The target was a DUF6966 domain-containing protein from Actinomycetes.

Target sequence: MTDPDFDARLARLINSLDETVNLLLNHGESHWFKWATSCRAALHNNDAAAFDRALGAFGGMGTFNDLWILRVNGHAVEPDQESTVNERLTELRSLIWDDAMALRHELRASS

Starting minibinder sequence: DEEERALEAVRAEARFKFGLDVEPGFEIVDLPDPDGEEDPFTIPIRIRLLKTGERLKFRGYFASPEMRDEIYETLRRIAERQRRRRR

All structures and binding outcomes described here were predicted by computation, not measured.

## Trial 1: F16I

In the binder's first helix, Phe16 lay against target Trp68, Leu70 and Glu82. With F16I installed, the design was predicted to bind about equally well, and the starting design remained the baseline. Ile16 kept Trp68 and Leu70 and traded Glu82 for Asn86, suggesting that this patch accepted hydrophobic bulk without requiring a ring.

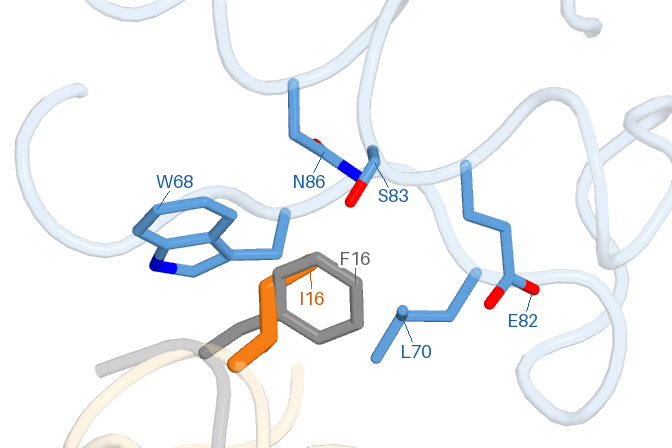
F16I is shown with target Trp68, Leu70, Glu82, Ser83 and Asn86, the old side chain in gray, the new in orange and target residues in blue. These views use one predicted model apiece and draw its polar contacts as dashes; some don't hold up in repeat predictions, and the text doesn't count them.

## Trial 2: F41Y/K57D

Binder loop residue Phe41 contacted target His31, while Lys57, on the binder's third strand, contacted target Met61. When F41Y/K57D was modeled, the complex was stabilized, and the variant became the baseline.

Tyr41 stayed against His31, whereas Asp57 made no lasting contact. Binder Asp39 gained a hydrogen bond to His31, and binder Phe16 and Arg59 reached target Ser83 and Asp66, respectively. These gains may have outweighed binder Lys17's lost hydrogen bond to the Asp66 backbone, but neither substitution could be credited alone.

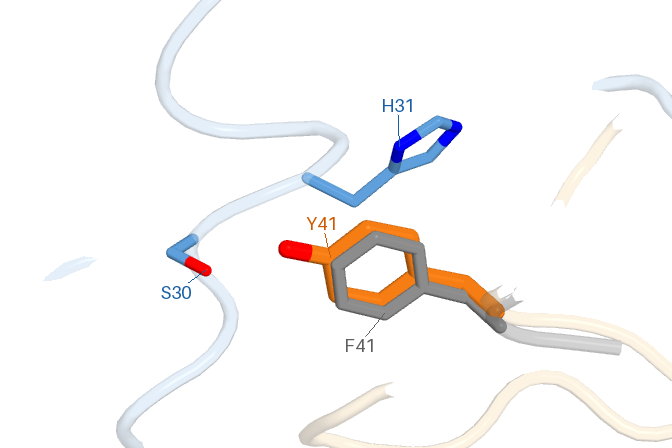
F41Y is shown with target Ser30 and His31.

## Trial 3: K17L

Lys17, in the binder's first helix, formed a salt bridge with target Asp66 and leaned on Trp68. For the K17L variant, predicted binding strength shrank sharply, so lysine stayed. Leu17 retained only Trp68, and binder Arg59 and Met67 lost contact with target Asp66 and Asn73, respectively. Removing a charge pair with no polar interaction in exchange was the likely cost.

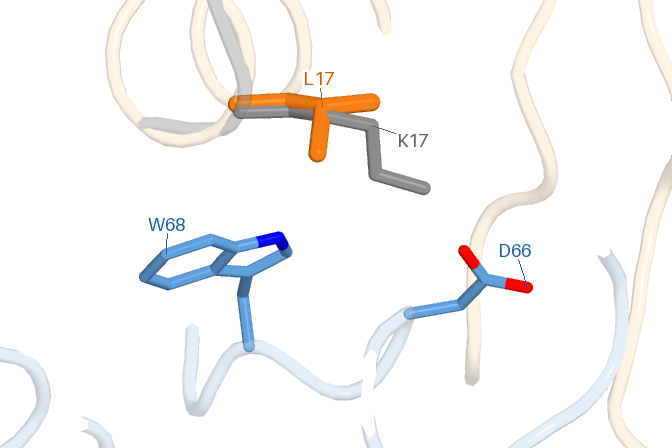
K17L is shown with target Asp66 and Trp68.

## Trial 4: E8D

Glu8, also in the binder's first helix, rested on target Val72. According to the prediction, E8D bound far worse than the baseline, and it was dropped. Asp8 only grazed Val72, and the binder lost its Asp39 hydrogen bond and the contacts of Glu13 and Arg59 with target Leu70 and Asp66. Since the charge was unchanged, shorter reach was probably responsible.

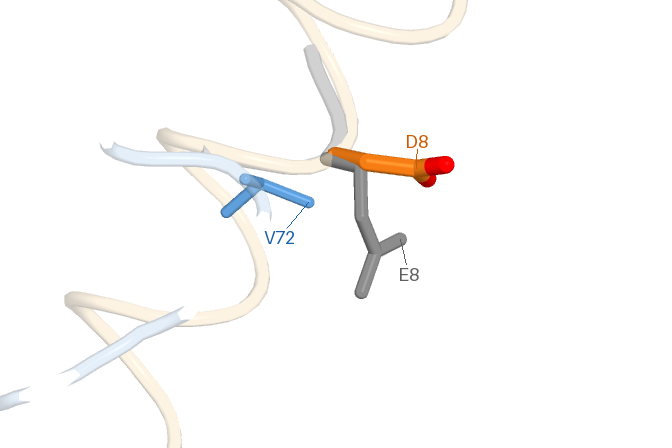
E8D is shown with target Val72.

## Trial 5: F58L

Phe58, on the binder's third strand, made only marginal contact with target Met61. F58L outperformed the baseline in predicted binding and was carried forward. Leu58 was equally peripheral, and binder Glu13 lost its contact with target Leu70 and its hydrogen bond to Asn73. The contacts did not explain the gain.

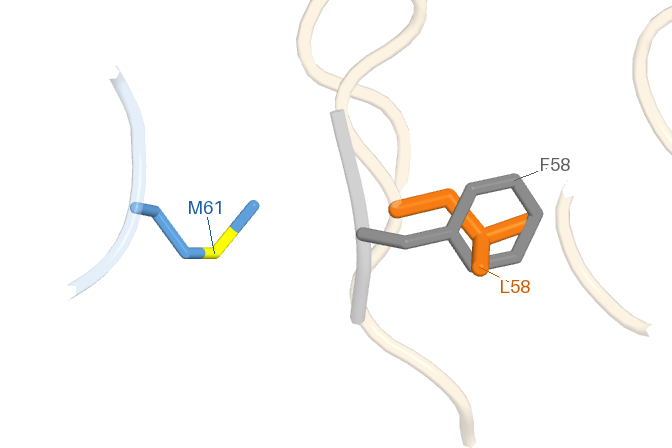
F58L is shown with target Met61.

## Trial 6: R5Q/R59Y

Arg5, in the binder's first helix, lay against target Val72 and hydrogen-bonded to its backbone. Arg59, on the third strand, contacted target Met61, Gly62 and Asp66. R5Q/R59Y weakened predicted binding and was not kept. Tyr59 preserved its predecessor's partners, but Gln5 scarcely reached Val72. The lost hydrogen bond was a plausible cause, although both substitutions also removed positive charge.

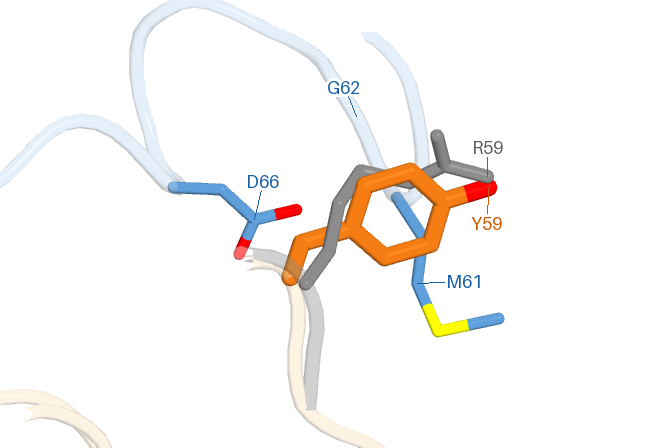
R59Y is shown with target Met61, Gly62 and Asp66.

## Trial 7: R5W/E13D/R59N/F62M

Binder Arg5 held target Val72, and Arg59 spanned target Met61, Gly62 and Asp66. The binder's helical Glu13 skimmed target Asp66 and Leu70, while its loop residue Phe62 met target Asn73. With all four substitutions installed, the design was predicted to be a much inferior binder, and the baseline stood.

Trp5 and Met62 preserved the old contacts, Asn59 touched Met61 and hydrogen-bonded to Asp66, and Asp13 brushed target Trp68. Elsewhere, binder Ala12 left Leu70, and binder Asp39 and Tyr61 lost hydrogen bonds to target His31 and Gly62. These scattered losses suggested a poorer overall fit that could not be assigned to one substitution.

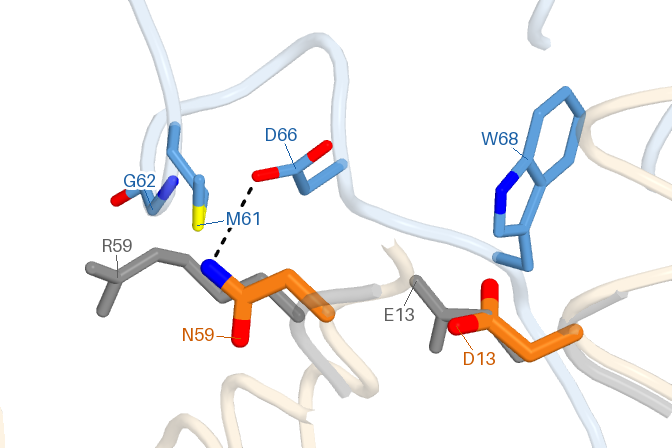
R59N and E13D are shown with target Met61, Gly62, Asp66 and Trp68.

## Trial 8: D57H

Binder strand residue Asp57 sat just within reach of target Met61. When D57H was modeled, the stability of the complex was essentially unaffected, and aspartate stayed. His57 made fuller contact with Met61, so extra packing here appeared to be worth little.

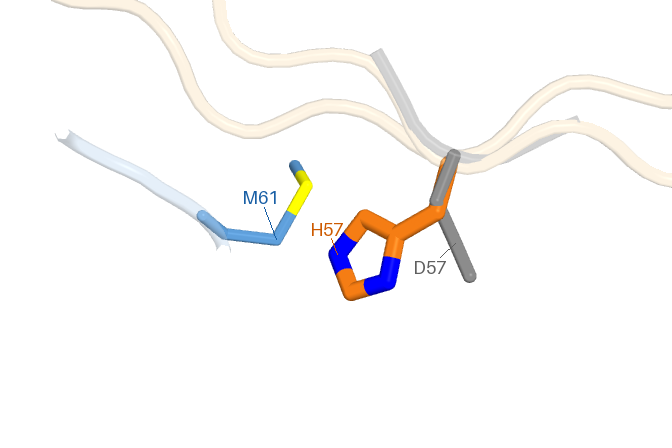
D57H is shown with target Met61.

## Trial 9: E8W

Binder Glu8, which lay against target Val72, was replaced by tryptophan. For E8W, computed binding strength fell steeply, and the variant was discarded. No reliable binding arrangement emerged, so new contacts could not be assigned. The bulky ring may not have fitted where the flexible glutamate had.

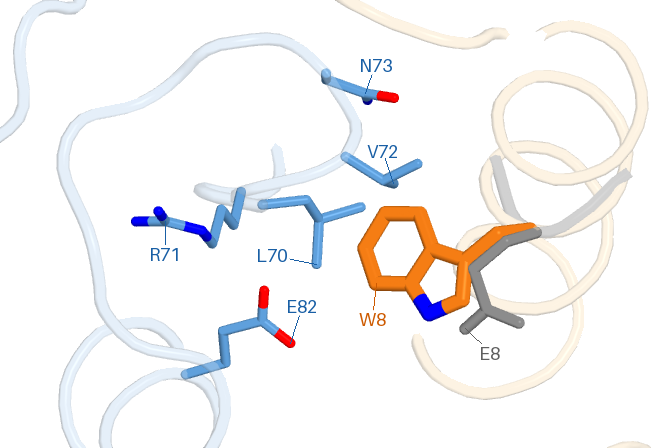
E8W is laid onto the earlier design's pose, with target Leu70, Arg71, Val72, Asn73 and Glu82.

## Trial 10: R5E/F62S

Binder Arg5 hydrogen-bonded to the backbone of target Val72, and binder Phe62 rested on the adjacent Asn73. According to the prediction, R5E/F62S bound far worse than the baseline, which was retained. The variant could not be placed on the target with confidence. Glutamate lacked arginine's hydrogen-bond donors and serine offered little packing surface, so either could have loosened the hold on this target loop.

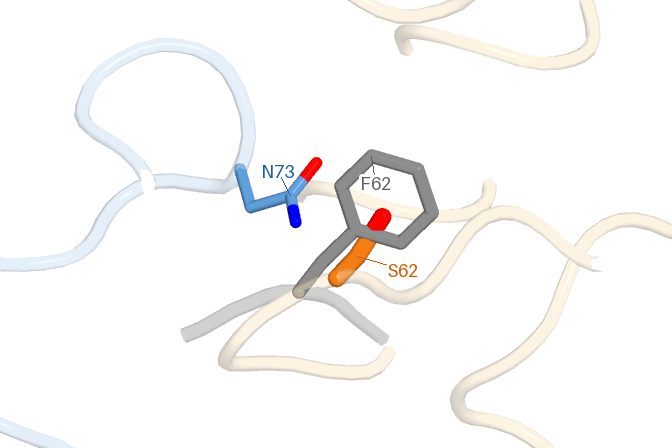
F62S is shown with target Asn73.

## Trial 11: A9S/G60I/Y61W/M67V

Ala9, in the binder's first helix, touched target Val72, and Met67, in its second, skimmed Val72, Asn73 and Gly74. On the binder's third strand, Gly60 had no persistent partner. Its neighbor Tyr61 contacted target His31, Trp32, Gly62, Asp66 and Leu67, hydrogen-bonding to the Gly62 backbone and, through its own backbone, to Asn73. This set outperformed the baseline in predicted binding and replaced it.

Ser9 kept Val72 and added a hydrogen bond to Asn73, Ile60 grazed Asn73, and Val67 settled against Asn73 and Gly74. Trp61 retained the tyrosine's contacts except the Gly62 hydrogen bond. Binder Asp39 lost its bond to His31, binder Arg59 left Asp66, and binder Glu13 came near that like-charged residue. Closer engagement around Asn73 may have outweighed these costs, though no substitution was tested alone.

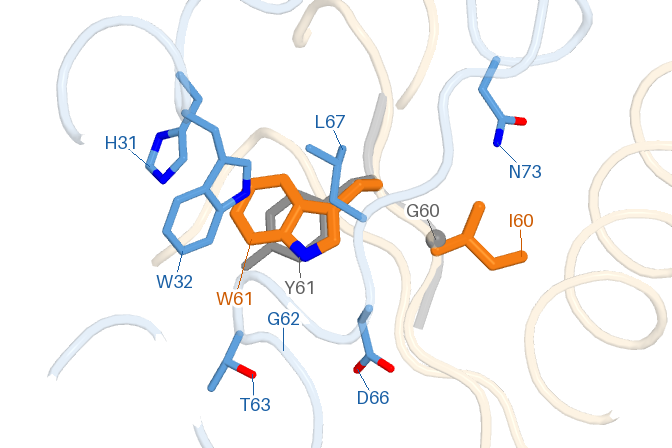
Y61W and G60I are shown with target His31, Trp32, Gly62, Asp66, Leu67 and Asn73.

## Trial 12: R5M/A63S

Binder Arg5 held target Val72, while binder loop residue Ala63 shared a backbone hydrogen bond with target Asn73 and touched Gly74 and His75. R5M/A63S weakened modeled binding and was set aside. Ser63 kept the alanine's contacts and added hydrogen bonds to the Asn73 and Gly74 backbones, but Met5 hardly met Val72. Losing the arginine's interactions possibly cost more than the serine supplied.

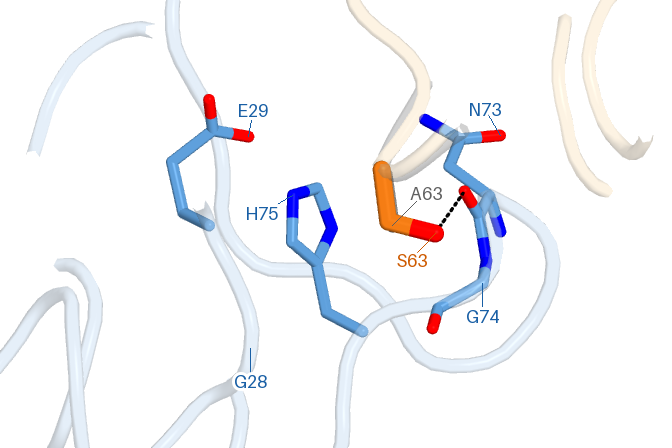
A63S is shown with target Gly28, Glu29, Asn73, Gly74 and His75.

## Trial 13: R5I/S9L/F16Y/R59I

Binder Arg5 and Ser9 hydrogen-bonded to target Val72 and Asn73, respectively. Binder Phe16 contacted target Trp68, Leu70, Glu82, Ser83 and Asn86, and binder Arg59 met target Met61 and Gly62. With these substitutions installed, the design was predicted to be an inferior binder and was not adopted.

Ile5 lost steady contact, Leu9 touched Val72 and Asn73 without a hydrogen bond, Tyr16 gave up Glu82 and Ser83, and Ile59 kept the same partners. Binder Glu8 also left Val72. A looser grip there may have dominated, even though binder Glu13 exchanged its proximity to target Asp66 for a hydrogen bond to Asn73.

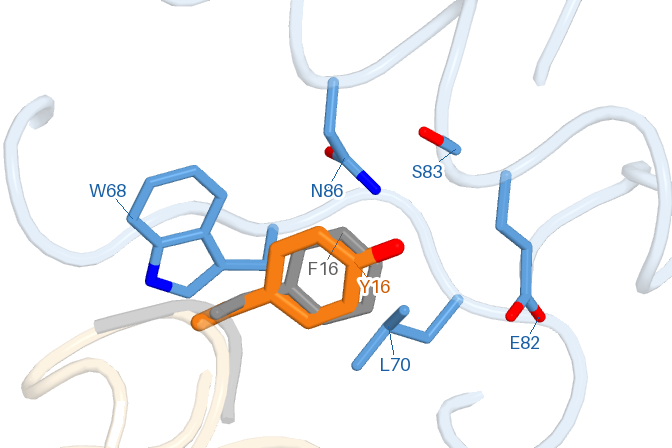
F16Y is shown with target Trp68, Leu70, Glu82, Ser83 and Asn86.

## Trial 14: S9N/E13M/W61S/V67N

Binder Ser9 and Val67 engaged the target loop from Val72 to Gly74, and binder Glu13 sat near target Asp66. Binder Trp61 covered target His31, Trp32, Gly62, Asp66 and Leu67. For this variant, predicted binding strength shrank greatly, leaving the baseline in place.

Ser61 kept only Leu67 and the backbone bond to target Asn73. Asn9 hydrogen-bonded to the Val72 backbone, Met13 met target Trp68, Asn67 made only glancing contacts, and binder Arg5 released Val72. Removing the broad tryptophan surface probably contributed, alongside the other changes.

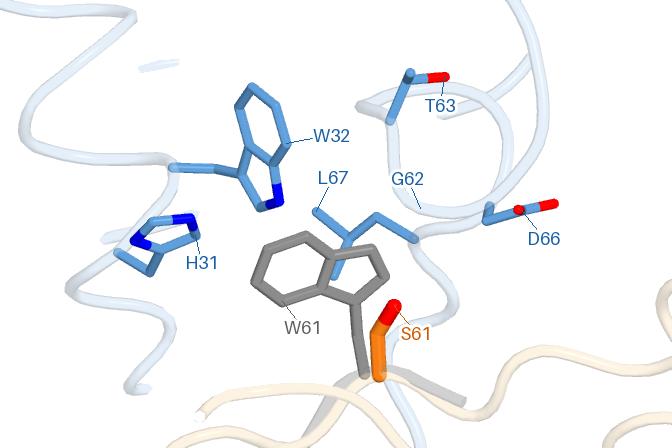
W61S is shown with target His31, Trp32, Gly62, Thr63, Asp66 and Leu67.

## Trial 15: R5N/V67L

Binder Arg5 bonded to target Val72, and binder Val67 lay against target Asn73 and Gly74. According to the prediction, R5N/V67L bound worse than the baseline, and it was dropped. Asn5 only brushed Val72, Leu67 lost Gly74, and binder Trp61 lost its backbone bond to Asn73. Either asparagine's shorter reach or leucine's extra bulk could have disturbed the fit.

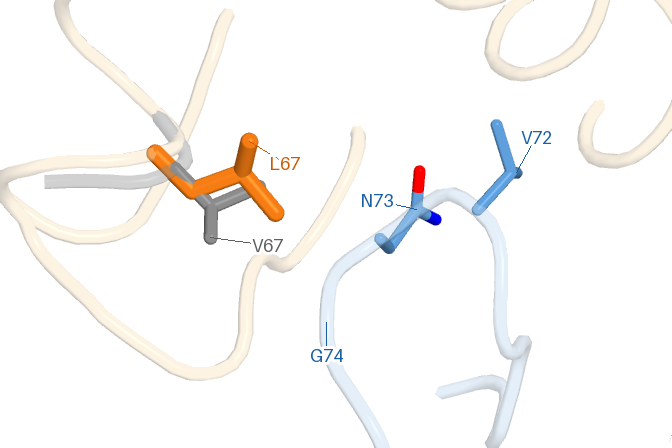
V67L is shown with target Val72, Asn73 and Gly74.

## Trial 16: A12L/E13Y/K17N/A63G

In the binder's first helix, Ala12 touched target Leu70, while Glu13 sat near target Asp66, the salt-bridge partner of binder Lys17. Binder Ala63 engaged target Asn73, Gly74 and His75. In predicted binding, this set roughly matched the baseline, which was kept.

Leu12 stayed on Leu70, and Asn17 hydrogen-bonded to target Trp68. Tyr13 lay against Trp68 and Leu70 and bonded to the Asp66 and Trp68 backbones. Gly63 retained only its backbone bond to Asn73, and binder Phe16 lost target Glu82 and Ser83. The new hydrogen bonds and relief of charge repulsion may have offset the lost salt bridge and packing.

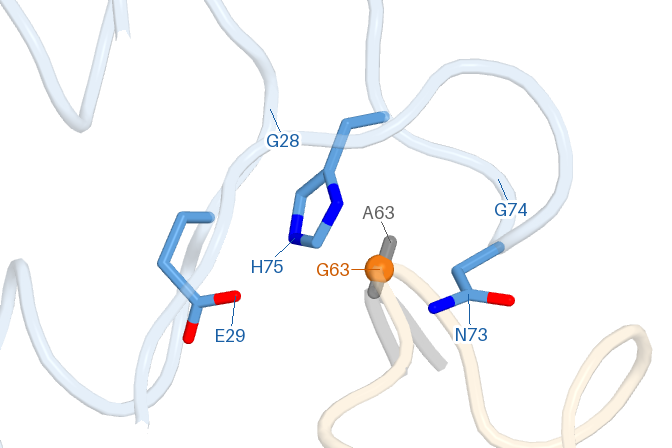
A63G is shown with target Gly28, Glu29, Asn73, Gly74 and His75.

## Final design

The best design came from trial 11 and carried A9S/F41Y/K57D/F58L/G60I/Y61W/M67V. It was predicted to bind far better than the starting design, with a confidently modeled interface.

Final sequence: DEEERALESVRAEARFKFGLDVEPGFEIVDLPDPDGEEDPYTIPIRIRLLKTGERLDLRIWFASPEVRDEIYETLRRIAERQRRRRR

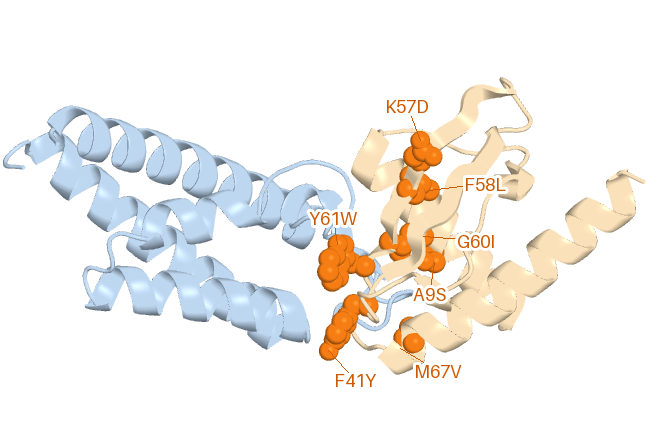
The whole final complex is shown with the target in pale blue, the binder in pale orange and side chains that differ from the start as orange spheres.

## What the predictions favored

The predictions favored a binder that surrounded the target loop from Val72 to His75. Binder Arg5 and Glu8 supplied long side chains against Val72. Binder Ser9 and the backbones of Trp61 and Ala63 hydrogen-bonded to target Asn73, with binder Phe62 and Val67 packed alongside.

Beyond that loop, the favored designs had a large aromatic at binder position 61, against target His31, Trp32 and Leu67, and another aromatic at 41. They placed a hydrophobic side chain at 16, against target Trp68 and Leu70, and lysine at 17, opposite target Asp66. Leucine was preferred to phenylalanine at binder position 58, while 57 accepted aspartate or histidine.

The clearest changes to avoid in the binder were shortening Glu8, replacing it with a bulky ring, and removing the Lys17 salt bridge without compensation. Every variant that replaced Arg5, and the one that shrank Trp61 to serine, also had weaker predicted binding, although each carried other substitutions.